The target is the acyl carrier protein of Pseudomonas viridiflava.

Target sequence: MDAEANREELTQEIIELFVSIIGFTPREAVSAQTNFIKDFDIIDDDLTCFMMQVKWRYKLNPDPGWQKIETIDEVVNLVMGKR

Starting binder sequence: MSEEDKEYVERLIALIKELAERMKKSKNPSVTMHLILFLADIAINFLQEHEDEESEEIAEELIDMVDEYVKEFLRRRRAERRRERRRRRRRRRR

Structure prediction before any mutation:
Amino acid sequence: MDAEANREELTQEIIELFVSIIGFTPREAVSAQTNFIKDFDIIDDDLTCFMMQVKWRYKLNPDPGWQKIETIDEVVNLVMGKR
Amino acid sequence: MSEEDKEYVERLIALIKELAERMKKSKNPSVTMHLILFLADIAINFLQEHEDEESEEIAEELIDMVDEYVKEFLRRRRAERRRERRRRRRRRRR
């Protein structure tokens, strides 16, 4: 599987995880360009809960720059950068 | 994973479960959820540093367990935020 196909698959995995954890966003409303704050007003504890699950499932480093991440695509970048 | 390591992880998991029960009864579950996340992070990182199958299985189970606690917590937060938005609309309508 090449890097571009890997990224698309990863993006879908992260979207599915986001929809599952957050619980109120329709799957169809979430894309790589989804902004957590602007589109859904997701902040503080909600974002932390999601990002911790991302950290554990993808084995990310303990100190990523999560406070600047606002979109699904930026989460994908974080995971791809670890890989 | 050594027997001592297993006992250590089991103690962390037991505490996480106890905190999850406390969270159900708490008036301010956010503090308890943060404690759960902190302890889970310690336990999961510890397990993931062991590269054996048993440690990975335990880590995956714990990740899934905390996922269920998170979903319950966020469900309560969502209901609370809906009530707050309704109060603000009612106060502005006059």

All structures and binding effects here are model predictions, and experiments might show something different.

## Round 1: D41L

Binder D41, in helix 2, forms a salt bridge with target K55, hydrogen-bonds to W56 and rests against M52 and W56. Replacing it with leucine is predicted to impair binding severely, so the starting design remains the baseline.

The mutant has no reliable modelled pose. Leucine is similar in size but can form neither polar bond, which suggests that these bonds help fix the binder in place.

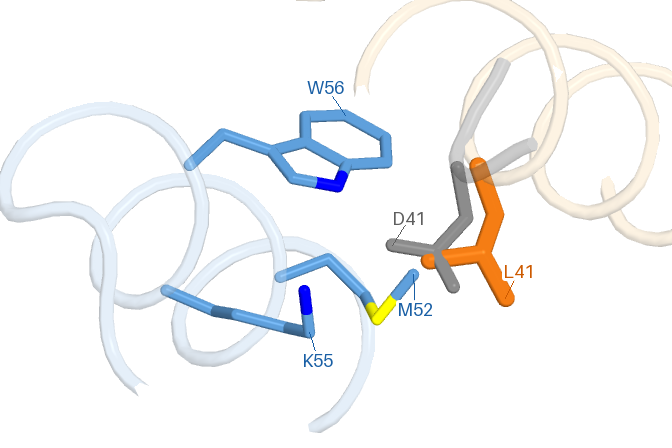
D41L beside target M52, K55 and W56, with the old side chain in gray, the new one in orange and target residues in blue. Here and below, any dashes link polar atoms that lie close in one sampled model; the text counts only contacts that most of the models share.

## Round 2: R77H

In helix 3, binder R77 pairs with the negative charge of target D45. With histidine here, predicted binding is about the same, and the baseline stays.

Histidine, shorter and mostly neutral, makes no lasting contact with the target. The salt bridge seems dispensable, perhaps because water competes well for these charges.

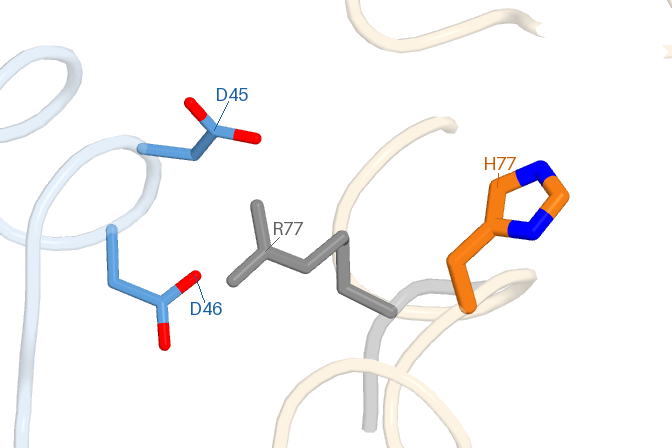
R77H with target D45 and D46.

## Round 3: A40F

Binder A40, in helix 2, sets its methyl group against target W56. A phenylalanine in its place is predicted to impair binding greatly and is discarded.

The new ring still touches W56, but binder D67 loses its salt bridge to target R57, and binder F73 leaves target C49. The extra bulk probably shifts the way the proteins sit together.

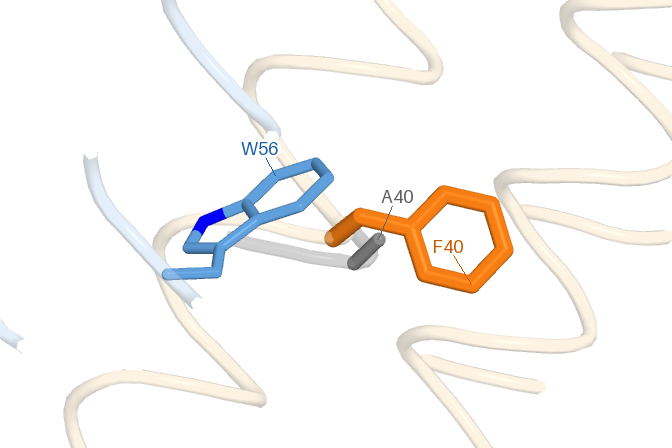
A40F next to target W56.

## Round 4: A40W

The same binder alanine, lying against target W56, now becomes tryptophan. Again the mutation is predicted to impair binding by a wide margin, and alanine stays.

Contact with W56 persists, while binder D67 and F73 lose the same partners as in round 3. Aromatic rings often stack well, but this spot appears to lack room for one.

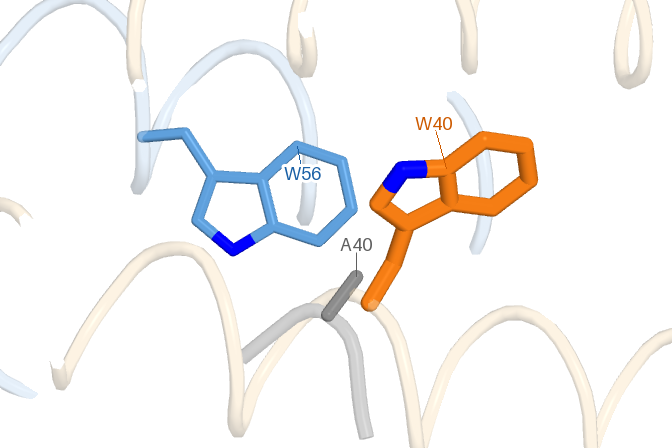
A40W next to target W56.

## Round 5: R85K

Binder R85 lies in the arginine-rich end of helix 3 and has no stable target contact. Swapping it for lysine leaves predicted binding essentially unchanged, so the baseline holds.

Lysine keeps the positive charge and likewise finds no partner, as expected for a conservative change outside the contact surface.

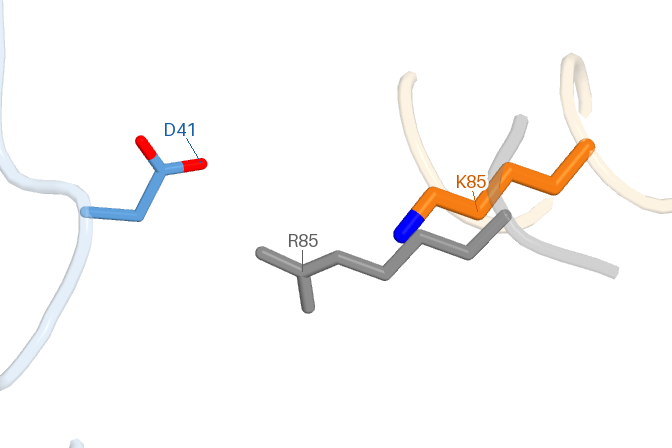
R85K with target D41.

## Round 6: I63T

Binder I63, in helix 3, lies against target W56 and R57 and has a backbone hydrogen bond with Q53. Threonine makes little difference to predicted binding and is not adopted.

All these contacts survive. Threonine is smaller and more polar but branches at the same carbon as isoleucine, which may be enough to preserve the fit.

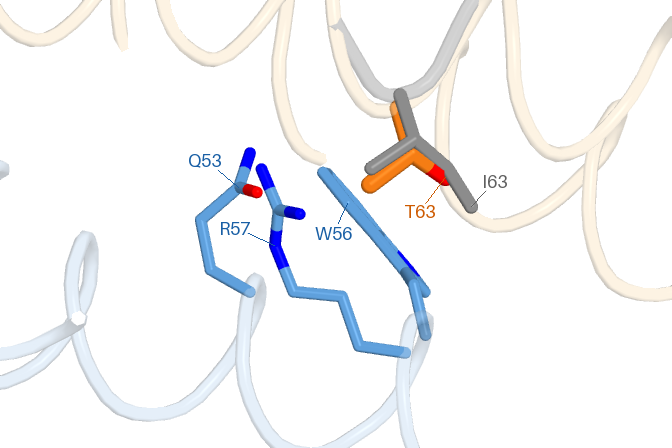
I63T among target Q53, W56 and R57.

## Round 7: H34M

In helix 2, binder H34 touches target D45 and hydrogen-bonds to it. Methionine at this position is predicted to improve binding, and the mutant becomes the baseline.

M34 rests on D45 without a hydrogen bond, and binder R77 also loses its salt bridge to D45. Losing polar bonds does not itself explain a gain; possibly the flexible methionine fits better than a rigid ring.

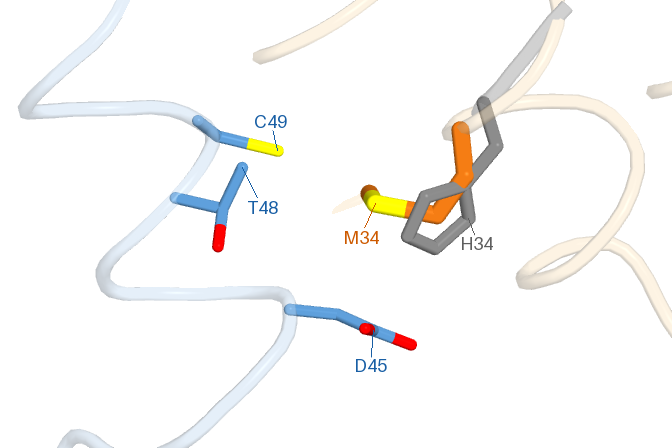
H34M with target D45, T48 and C49.

## Round 8: R86E

Binder R86, far along helix 3, makes no persistent contact with the target. Reversing its charge with glutamate has no appreciable effect on predicted binding, and the H34M baseline stands.

Glutamate makes no steady contact either. Although the target is acidic, this position is probably too distant for its charge to matter much.

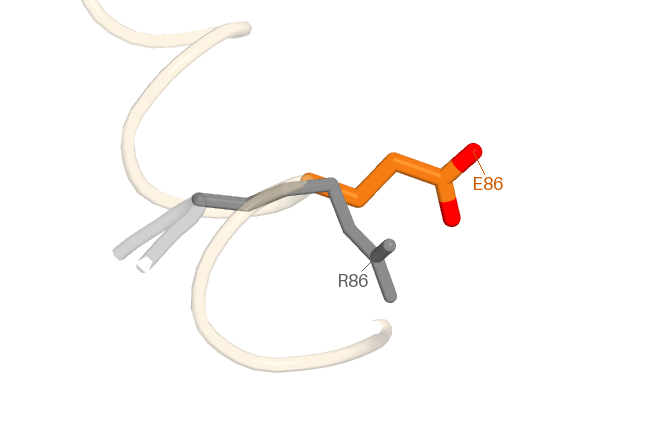
R86E, with no target residue near enough to be drawn.

## Round 9: F73A

The ring of binder F73, in helix 3, covers target D45 and C49. Cutting it back to alanine is predicted to impair binding, so phenylalanine is retained.

Alanine no longer holds onto the target. Binder M33 now meets D45 and C49, and binder K71 settles against target S20. However, binder L74 slips off target I21 and I22, and binder R81 loses its hydrogen bond to the backbone of target D41. The ring seems to support the seating of its neighbours.

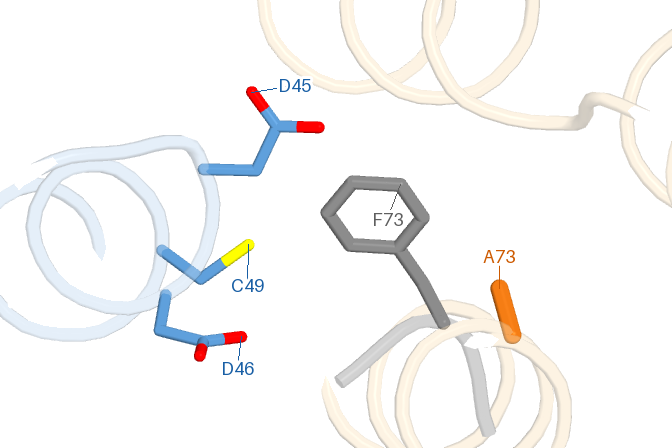
F73A with target D45, D46 and C49.

## Round 10: F73L

Leucine is next to replace binder F73 over target D45 and C49. This too is predicted to impair binding, and the baseline is unchanged.

L73 has no steady target contact. Binder K71 gains packing on target S20 and binder R77 regains target D45, but binder L74 loses target I22, and the backbone bond from binder R81 breaks again. Hydrophobicity alone appears insufficient: the ring's reach or flat shape probably matters.

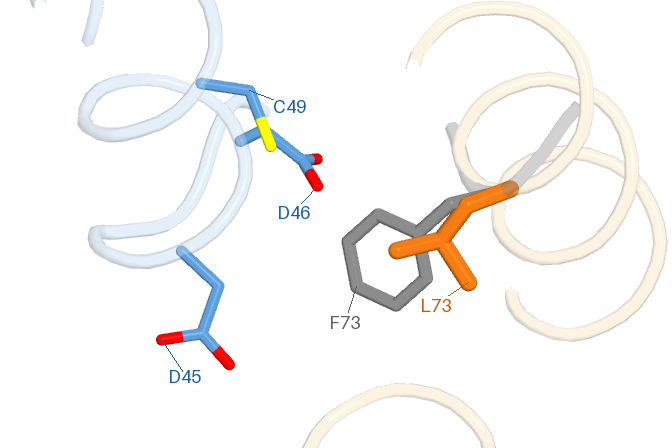
F73L with target D45, D46 and C49.

## Round 11: R77N

In the current baseline, binder R77 forms its salt bridge with target D46. Predicted binding hardly moves when it becomes asparagine, and the mutation is set aside.

The short, neutral side chain has no regular partner on the target. Together with round 2, this suggests that R77 contributes little, whichever aspartate it faces.

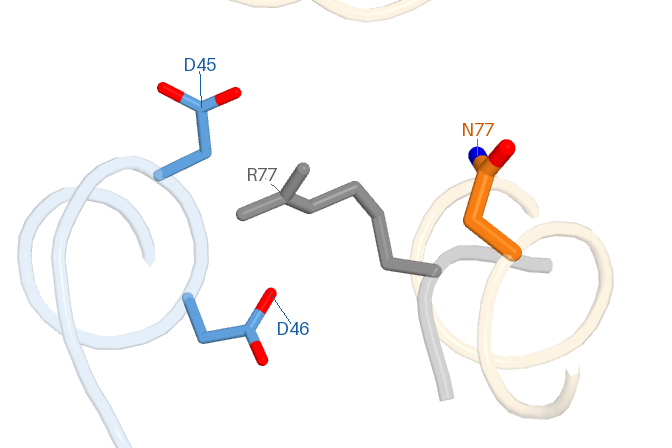
R77N with target D45 and D46.

## Round 12: A40M

Binder A40, against target W56, is changed to methionine. The substitution is predicted to impair binding, though less than the aromatic ones did, and is dropped.

M40 touches W56, as binder L37 now does, but binder D41 no longer packs against that ring. Flexibility may ease the crowding without removing it, since every larger residue tried here fares worse than alanine.

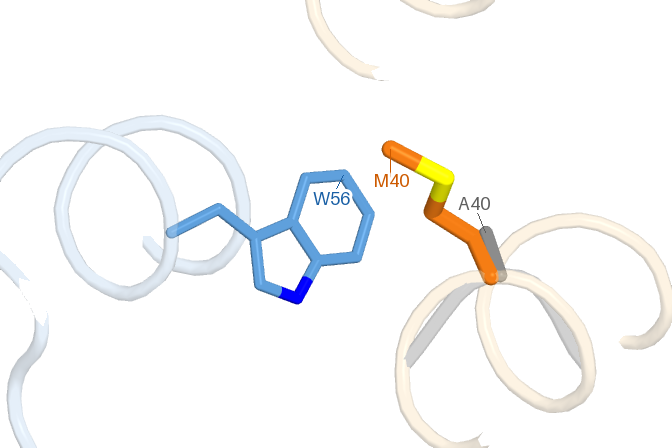
A40M next to target W56.

## Round 13: R81Y

Binder R81, in helix 3, engages target D41 through a salt bridge and a hydrogen bond to its backbone. Tyrosine gives much the same predicted binding, so arginine remains.

Y81 loses the salt bridge but hydrogen-bonds to target D41. A long polar side chain may serve here without a positive charge, or the position may simply contribute little.

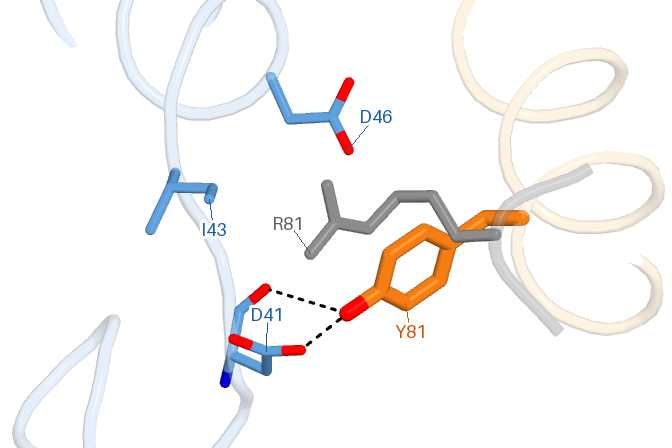
R81Y with target D41, I43 and D46.

## Round 14: I63T

Threonine again replaces binder I63, now in the H34M baseline, where the isoleucine still contacts target W56 and R57 and has its backbone bond with Q53. The prediction is once more for no real change in binding, and isoleucine stays.

The same contacts persist, reinforcing the idea that this site tolerates a smaller branched residue.

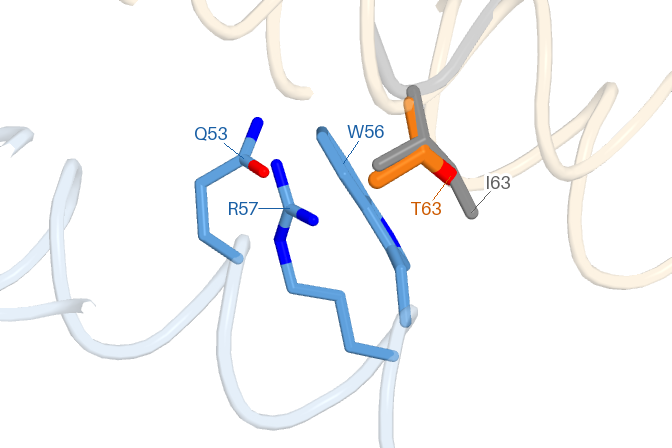
I63T among target Q53, W56 and R57.

## Round 15: L74A

Binder L74, in helix 3, nestles among target I21, I22, D46 and C49. Shortening it to alanine is predicted to impair binding sharply, and the baseline keeps its leucine.

Alanine only grazes I21 and I22, and binder K71 loses its hold on target S20 and I21. New contacts, from binder V70 to target I21 and binder R78 to target G23, do not compensate. The likely cost is a poorly filled hydrophobic patch.

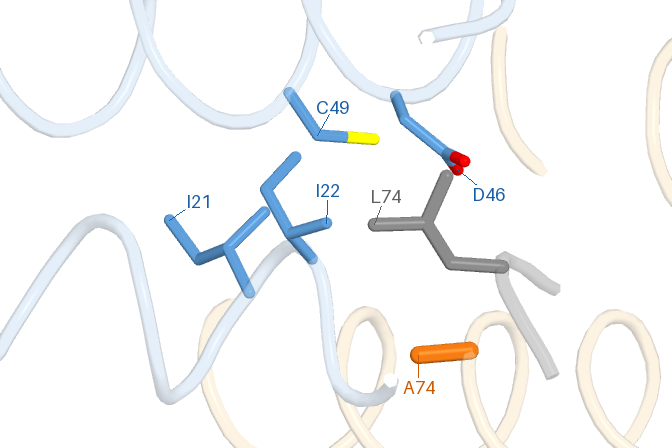
L74A with target I21, I22, D46 and C49.

## Round 16: D67A

Binder D67, also in helix 3, lies against target Q53 and forms a salt bridge with R57. Alanine here is predicted to improve binding and joins H34M in the baseline.

A67 only brushes target I21, Q53 and R57, so new packing hardly explains the gain. Alanine favors helices, and it may spare the cost of partly burying a charge near I21. Target R57 also still has a salt-bridge partner in binder D64.

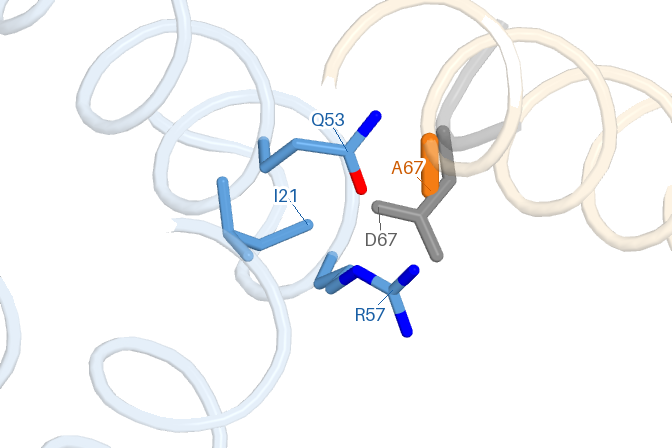
D67A with target I21, Q53 and R57.

## Round 17: L74I

Binder L74, now contacting target I21, I22 and D46, becomes its isomer isoleucine. Binding is predicted to stay about level, and the mutation is not carried forward.

I74 keeps these contacts, while binder S30 gains a hydrogen bond to target D45. Set beside round 15, this suggests that hydrophobic volume matters more here than exact branching.

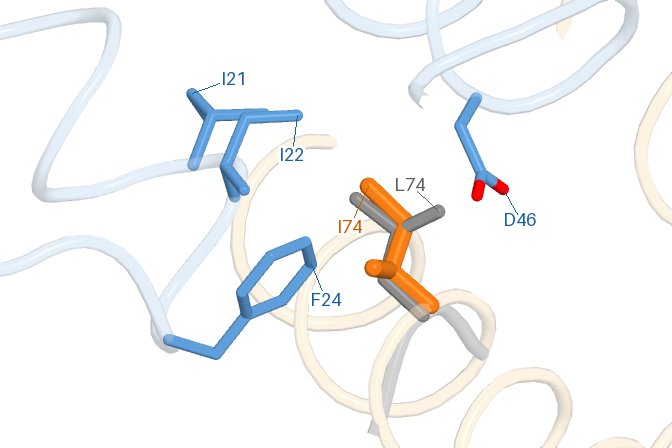
L74I with target I21, I22, F24 and D46.

## What the predictions favor

The best design carries H34M and D67A. It has a confidently modelled interface and is predicted to bind far better than the starting design.

Final binder sequence: MSEEDKEYVERLIALIKELAERMKKSKNPSVTMMLILFLADIAINFLQEHEDEESEEIAEELIDMVAEYVKEFLRRRRAERRRERRRRRRRRRR

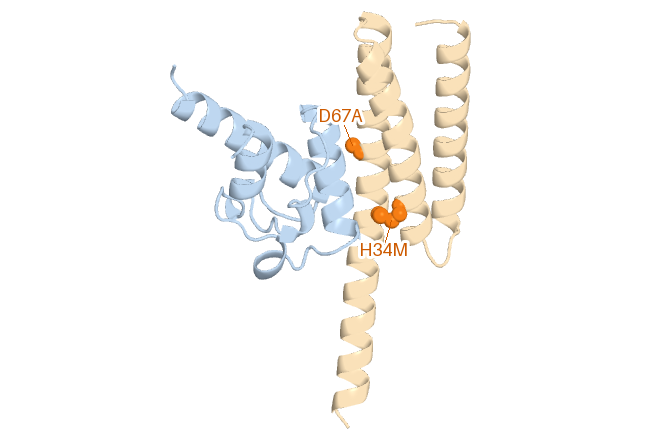
The whole final complex, with the target in pale blue, the binder in pale orange and the side chains that differ from the start as orange spheres.

The predictions favor a close fit in two regions. Around target W56, the binder does best with a small residue at 40 and with aspartate at 41, which bonds to target K55 and W56. Binder I44 and V66 also pack on W56, though neither was varied. Across target I21, I22 and C49, the preference is for phenylalanine at binder 73 and a full-sized aliphatic residue, leucine or isoleucine, at 74.

Elsewhere on the binder, methionine is favored over histidine at 34, and alanine over aspartate at 67, even though each gives up a polar bond. Positions 63, 77, 81, 85 and 86 tolerate the substitutions tried, so a visible salt bridge is not necessarily a valuable one. The changes to avoid, by these predictions, are adding bulk at binder 40, replacing the carboxylate at 41 with a hydrophobic group, and shrinking the side chains at 73 or 74.